Mutating a minibinder against a PTS EIIA type-2 domain-containing protein

The starting design was a helical minibinder of 68 residues that could not be placed with confidence on its target, a PTS EIIA type-2 domain-containing protein. All structures and binding effects described here were predicted by computation, and none was measured in a laboratory.

Target sequence, possibly one domain of the full protein: MEDKNIADYIKVETINLNLESKNKNAVIRELYNNLKQTNLIKDEEQGLNDIFKREDMGSTGIGKRIALPHAKTKAVDELMITFGISKNGISYNSVDDENVNIFFMFLCPENKTQEYLKVLARISRLIREDKFVNDLLKATSNQEILELIRKEEISS

Starting binder sequence: MTPKEIVELAYERAKAALREKNPGVKLFIVLQIAIDAVAEVAPENPELKEELKKYIKELKKRVKKEEQ

Here is the predicted structure of the unmutated complex.
Amino acid sequence: MEDKNIADYIKVETINLNLESKNKNAVIRELYNNLKQTNLIKDEEQGLNDIFKREDMGSTGIGKRIALPHAKTKAVDELMITFGISKNGISYNSVDDENVNIFFMFLCPENKTQEYLKVLARISRLIREDKFVNDLLKATSNQEILELIRKEEISS
Amino acid sequence: MTPKEIVELAYERAKAALREKNPGVKLFIVLQIAIDAVAEVAPENPELKEELKKYIKELKKRVKKEEQ
Repeated sequence: MEDKNIADYIKVETINLNLESKNKNAVIRELYNNLKQTNLIKDEEQGLNDIFKREDMGSTGIGKRIALPHAKTKAVDELMITFGISKNGISYNSVDDENVNIFFMFLCPENKTQEYLKVLARISRLIREDKFVNDLLKATSNQEILELIRKEEISS
Repeated sequence: MTPKEIVELAYERAKAALREKNPGVKLFIVLQIAIDAVAEVAPENPELKEELKKYIKELKKRVKKEEQ
């Protein structure tokens, strides 16, 4: 647990490099539907409600075209991450008022606060590098996304 | 949840931020911890939600200023 990388939590089959949604609520639903493909969400309605409830407390659009929609929820037994790209960008009420192109969505069990905080801190470090963000936007396959994230975690 | 339990939860969540050396990343982690703590302690309190939104605006201004 202590040495897990962000890439180890990513469900590669759920990555979507061409999100079709045009607004905040729609993109959250589209990303969540990707996580549902894992069959690891025990209560699909509760998981989605918990994400919206967290987002309503304050936007997870952190600037630099990135958002981190997330929740601690009873709906899962393990921390899991999916990744998505909206090429056109979505208005997300981000801290810098820019549109969001890159999404990391994650769900965390309520009893795994230390894992949650480690994941949040690691993602926050990765995205400070503009080159890394631009490389993610240029990626053409789900596996390339994983390789970029693994490479950046090693060099951080 | 008691005030003591709230403080202990916030402290545990802040440990990762305390180890972070980049000031912008640290401030972002602290902001997310504060939002998550309010969501757990008082999810249905509209007055606290409004006060939290005010704090978020103040922190966003500080983040933008520090990045200049």

Round 1 changed aspartate 36 to leucine in the binder's second helix. Without a reliable starting pose, the aspartate had no identifiable partners. The calculation disfavored the mutation. The leucine variant could not be placed reliably either, so no contacts explain why trading a negative charge for a hydrophobic side chain hurt.

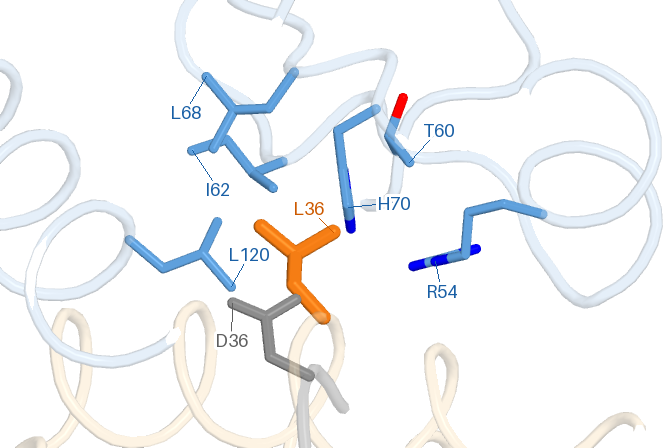
Aspartate 36 to leucine near target Arg54, His70 and Leu120, with the old binder laid onto the new pose, the old side chain gray, the new one orange and target residues blue. Each close-up shows one of several predicted models, with close polar atoms joined by dashes; only those that persist from model to model count as bonds in the text.

Round 2 changed phenylalanine 28 to glutamine, also in the second helix, where the old ring's contacts were equally uncertain. This variant scored above the start and became the running best. It had a credible pose, in which Gln28 rested against target Ile62 and hydrogen bonded to its backbone. A phenylalanine ring cannot make that bond, so the polar side chain probably helped locate the binder along this target loop.

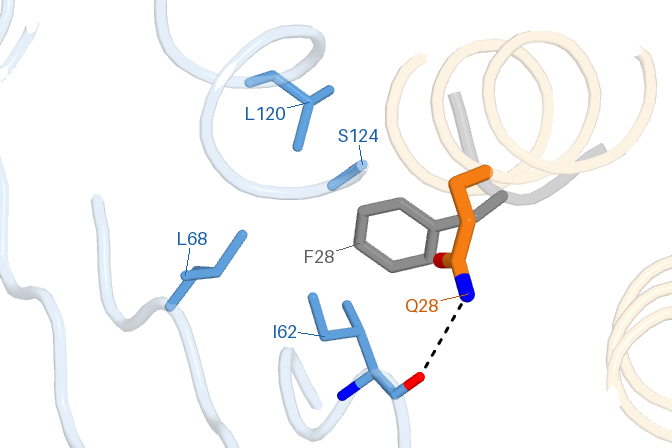
Phenylalanine 28 to glutamine, with target Ile62, Leu68, Leu120 and Ser124.

Round 3 tried aspartate 36 to tyrosine. In the running best, Asp36 lay against target Arg54 and Tyr116, formed a salt bridge with the arginine, and hydrogen bonded to target His70 and Tyr116. The mutation was predicted to be very harmful, and the pose became uncertain. A large neutral ring probably could not substitute for a compact carboxylate among these polar partners.

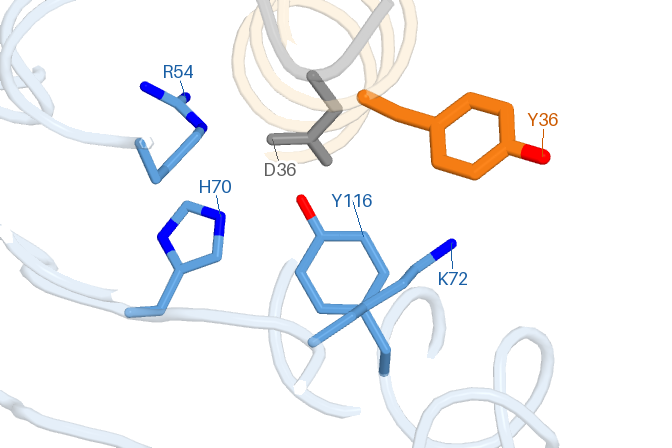
Aspartate 36 to tyrosine, laid onto the earlier design's pose, with target Arg54, His70, Lys72 and Tyr116.

Round 4 combined isoleucine 33 to tyrosine with aspartate 36 to tryptophan. Ile33, a helical turn from Asp36, had touched target Leu117, while Asp36 had engaged target Arg54, His70 and Tyr116. The pair scored far below the running best and gave no dependable placement. Crowding by the rings and loss of the charge were both plausible causes, but their effects could not be separated.

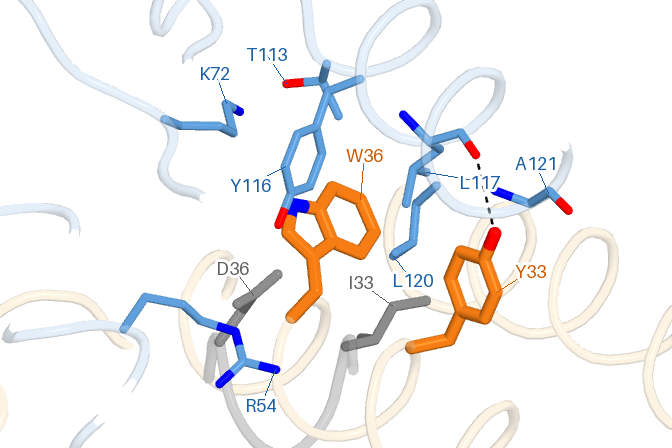
Isoleucine 33 to tyrosine and aspartate 36 to tryptophan, with target Arg54, Tyr116, Leu117 and Leu120.

Round 5 changed aspartate 36 to threonine, replacing the salt bridge partner of target Arg54. The calculation strongly disfavored it, and confidence in the pose was lost. Threonine is close to aspartate in size, which suggested that bulk alone did not account for this position's sensitivity.

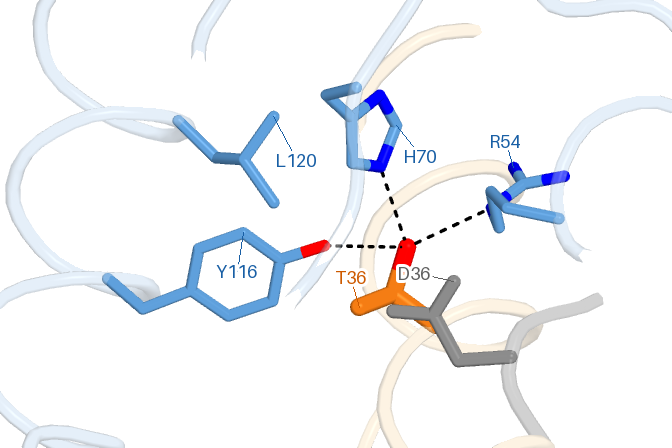
Aspartate 36 to threonine, with target Arg54, His70, Tyr116 and Leu120.

Round 6 changed glutamine 32 to phenylalanine. From the second helix, Gln32 had hydrogen bonded to target Arg54 and leaned on target Ile62 and Leu120. The variant scored below the running best and had no trustworthy pose. A ring might suit those hydrophobic neighbors, but it is bulkier and lacks the amide oxygen that can accept a hydrogen bond from arginine.

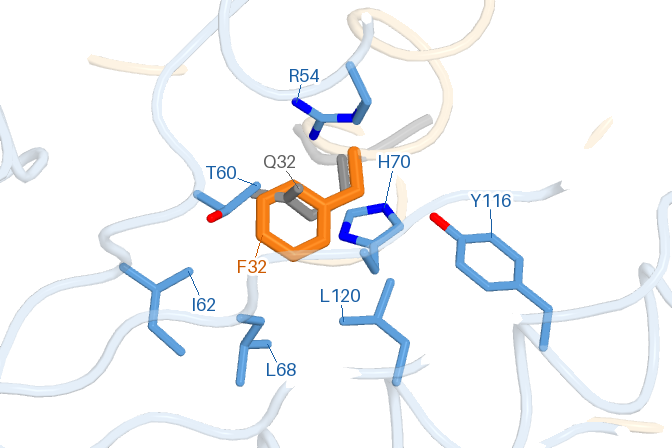
Glutamine 32 to phenylalanine, with target Arg54, Thr60, Ile62 and Leu120.

Round 7 paired glutamate 20 to glycine with aspartate 36 to glutamate. Glu20, in the first helix, had formed a salt bridge with target Arg125, as Asp36 had with target Arg54. The combination was predicted to be very harmful, leaving the binder's position unresolved. Glycine removes a charge and can loosen a helix, while glutamate may have reached too far for the site around Arg54. Either or both could have been responsible.

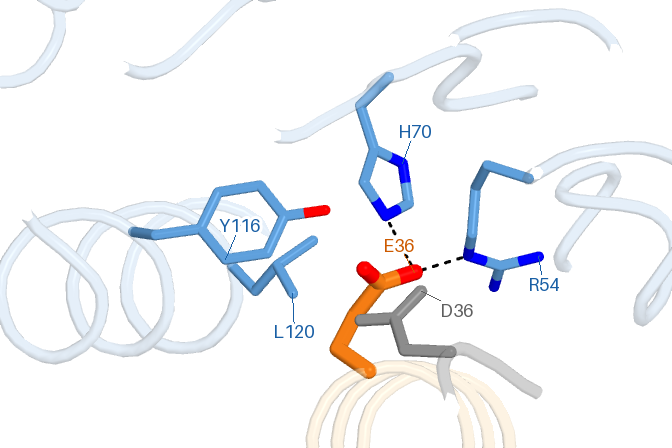
Aspartate 36 to glutamate, with target Arg54, His70, Tyr116 and Leu120.

Round 8 tried glutamine 32 to tyrosine, replacing the amide that bonded to target Arg54 beside Ile62 and Leu120. It scored far below the running best, with no reliable pose. Tyrosine can hydrogen bond, but its hydroxyl sits at the end of a rigid ring that probably fitted this space poorly.

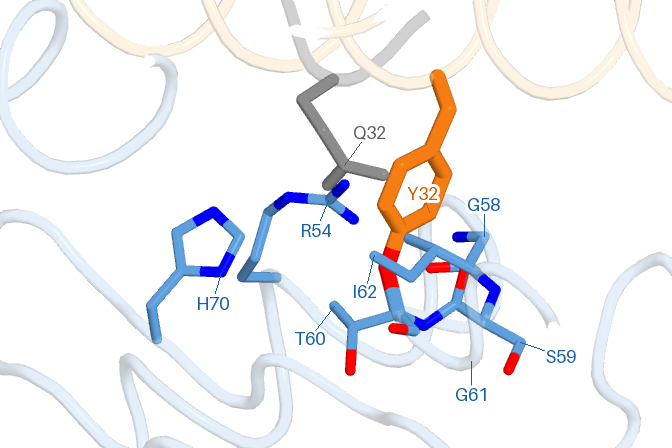
Glutamine 32 to tyrosine, with target Arg54, His70 and the stretch from Gly58 to Ile62.

Round 9 changed aspartate 36 to asparagine, amid target Arg54, His70 and Tyr116. The calculation disfavored the mutation and could no longer settle on a placement. Asparagine keeps nearly the same shape and can still hydrogen bond, so the loss pointed to the negative charge. That resemblance may also explain why it cost less than threonine or tyrosine.

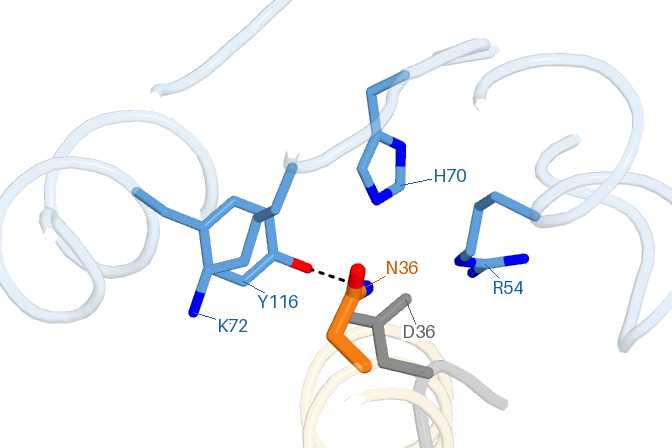
Aspartate 36 to asparagine, with target Arg54, His70, Lys72 and Tyr116.

Round 10 changed aspartate 36 to serine, putting a small hydroxyl where the carboxylate had met those same partners. The predicted harm was large, and the pose was again doubtful. Serine is uncharged and was probably too short to link the target's arginine, histidine and tyrosine.

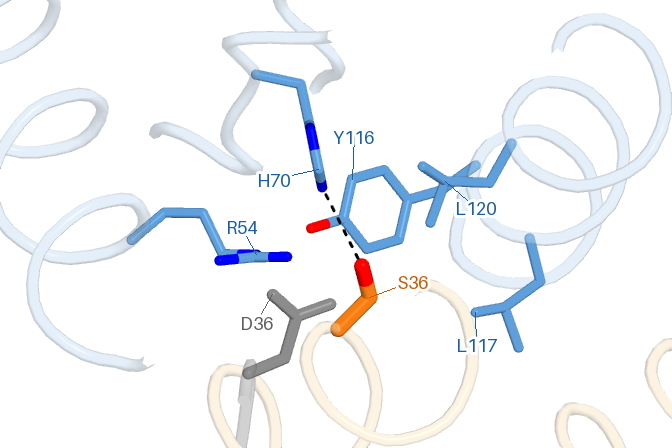
Aspartate 36 to serine, with target Arg54, His70, Tyr116, Leu117 and Leu120.

Round 11 combined glutamine 32 to tyrosine with isoleucine 35 to serine. Gln32 had bonded to target Arg54, and Ile35, a turn further along, had covered target Arg54, Met57 and Gly58. The pair was strongly disfavored and could not be placed with confidence. Tyrosine alone had already done great harm, so any added cost of losing the isoleucine's hydrophobic packing remained unknown.

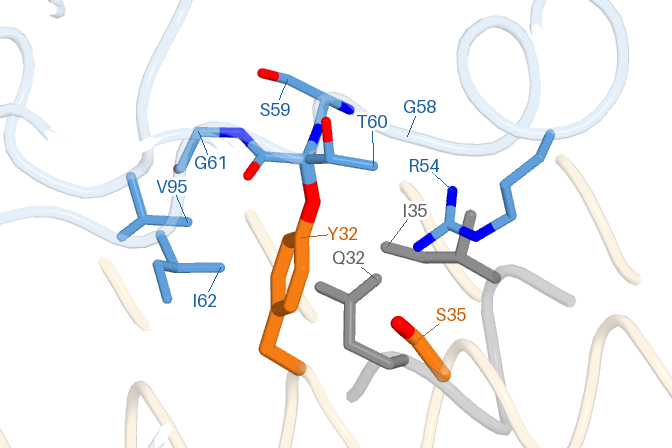
Glutamine 32 to tyrosine and isoleucine 35 to serine, with target Arg54, Gly58, Ile62 and Val95.

Round 12 changed isoleucine 33 to alanine, trimming the side chain that had rested on target Leu117. The variant scored far above the running best and replaced it. Ala33 only grazed target Tyr116, Leu117 and Leu120, and the binder shifted. In the loop after its first helix, Asn22 now met target Ala121 and hydrogen bonded to Arg125, while the backbone of binder Lys26 bonded to target Ser124. Binder Ile35, Val38 and Val63 lost their respective contacts with target Gly58, Met57 and Val95. The isoleucine had probably propped the binder away from the target helix, and the smaller alanine let the loop settle against it.

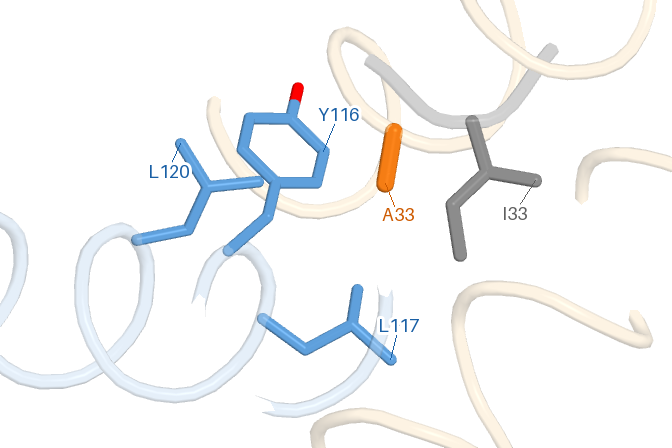
Isoleucine 33 to alanine, with target Tyr116, Leu117 and Leu120.

Round 13 paired leucine 18 to histidine with lysine 53 to leucine. Leu18, in the first helix, had touched target Leu117. Binder Lys53, in the third, had lain along target Asp56 and Met57, forming a salt bridge with the aspartate. The calculation strongly disfavored the pair. Neither new residue kept a consistent target contact, the binder moved, and the loop contacts gained in round 12 disappeared. Losing the hydrophobic contact, the charge pair or both may have unseated it.

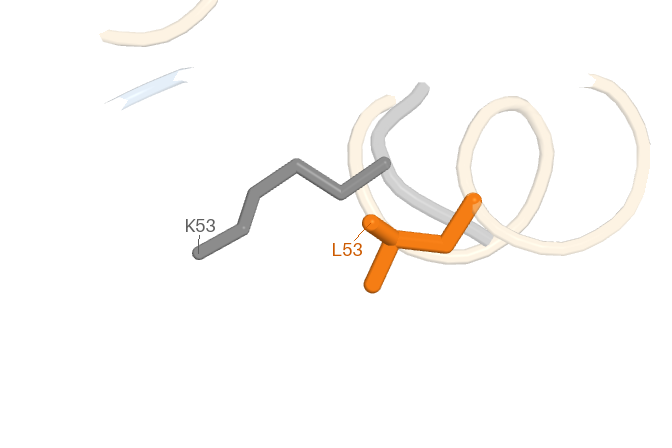
Binder lysine 53 to leucine, with the old binder laid onto the new pose and no target residue near enough to draw.

Round 14 changed glutamine 28 to aspartate. In the running best, Gln28 now touched target Ile62 and Val95, without its earlier backbone hydrogen bond. The mutation was predicted to be harmful. Asp28 still touched Ile62, but neighboring binder Ile29 lost its packing against target Ile62 and Ile123, and binder Lys60 moved its hydrogen bond from the backbone of target Ser59 to that of Asn93. A charge beside this hydrophobic patch may have been costly to bury.

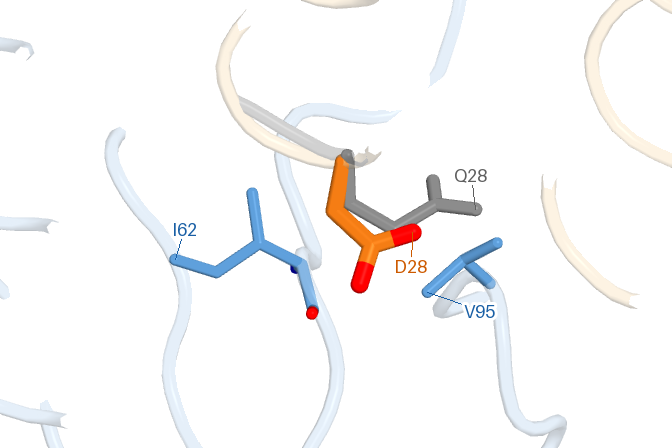
Glutamine 28 to aspartate, with target Ile62 and Val95.

Round 15 combined glutamine 28 to serine with proline 43 to glutamate. Gln28 had contacted target Ile62 and Val95, whereas Pro43, at the end of the second helix, had no lasting partner. The calculation favored the pair, which became the running best. Ser28 touched Ile62 and hydrogen bonded to its backbone, and Glu43 formed a salt bridge with target Lys53. Binder Ala39 gained contact with target Met57, and the binder's own Lys53 bonded to the backbone of target Asp56. Binder Lys60 again switched from the backbone of target Ser59 to that of Asn93, and binder Lys64 left target Val95. Both new side chains made plausibly useful interactions, but neither was tested alone.

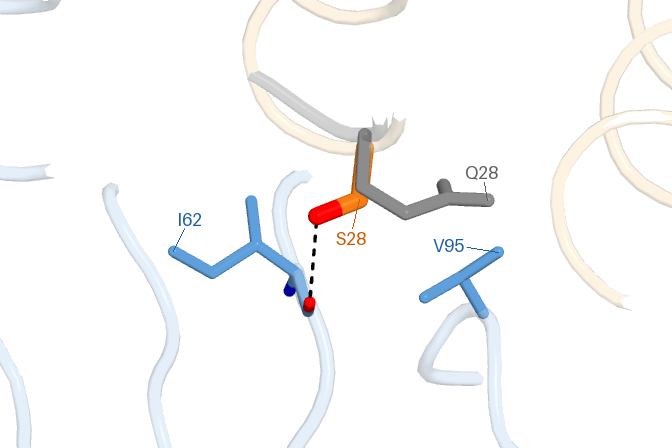
Glutamine 28 to serine, with target Ile62 and Val95.

Round 16 paired asparagine 22 to phenylalanine with isoleucine 35 to valine. Asn22 had touched target Ala121 and bonded to Arg125, while Ile35 had lain against target Arg54 and Met57. The pair was predicted to be harmless, scoring about level with the running best, and was not carried forward. Phe22 lost the hydrogen bond but contacted target Lys118 and Ala121, and Val35 kept the isoleucine's partners. Added packing may have offset the missing bond.

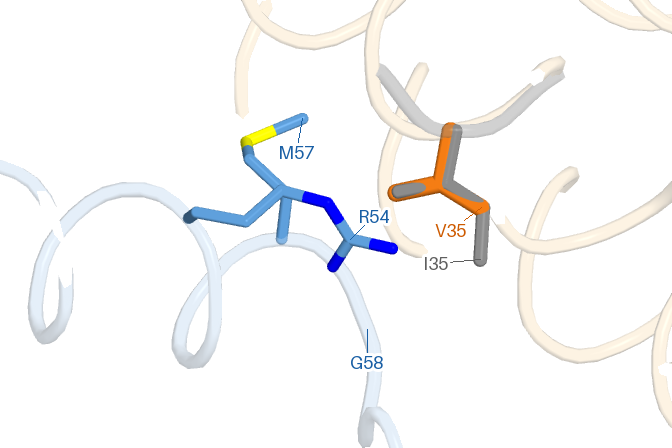
Isoleucine 35 to valine, with target Arg54, Met57 and Gly58.

The best design overall came from round 15. Relative to the start, it carried phenylalanine 28 to serine, isoleucine 33 to alanine and proline 43 to glutamate. It scored far above the start and had a confidently predicted interface.

Final binder sequence: MTPKEIVELAYERAKAALREKNPGVKLSIVLQAAIDAVAEVAEENPELKEELKKYIKELKKRVKKEEQ

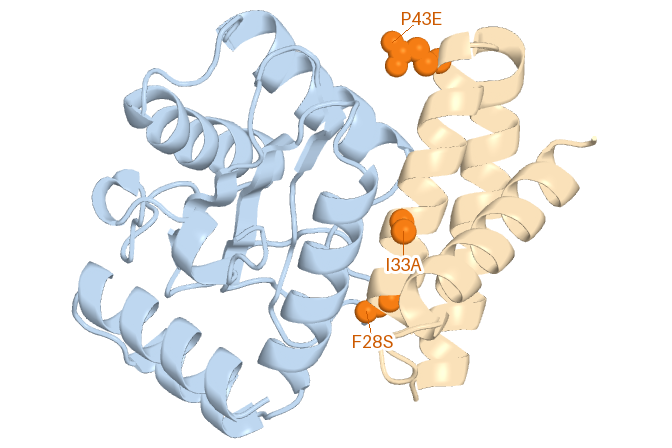
The whole final complex, with the target pale blue, the binder pale orange and side chains that differ from the start as orange spheres.

For this target, the predictions favored an interface built around the binder's second helix. Position 36 called for aspartate, whose short, charged side chain joined target Arg54, His70 and Tyr116, and every variant that replaced it lost ground. Position 32 did best as glutamine, bonded to target Arg54 and the Ser59 backbone. Position 33 favored a small alanine facing the target helix, and position 28 a neutral polar side chain able to reach the Ile62 backbone.

In the model, hydrophobic support came from binder Leu18 on target Leu117, Ile29 on target Ile62, Leu120 and Ile123, and Ile35, Ala39, Ala42 and Ile56 around target Met57. Binder Glu40 and Glu43 paired with target Lys72 and Lys53, binder Lys49 and Lys53 with target Asp56, and binder Lys64 with target Asp97, although none of these supporting contacts was tested in isolation. The predictions argued against replacing Asp36, putting aromatic rings at 32, keeping bulk at 33, using phenylalanine or aspartate at 28, or giving up the binder's Leu18 and Lys53 together.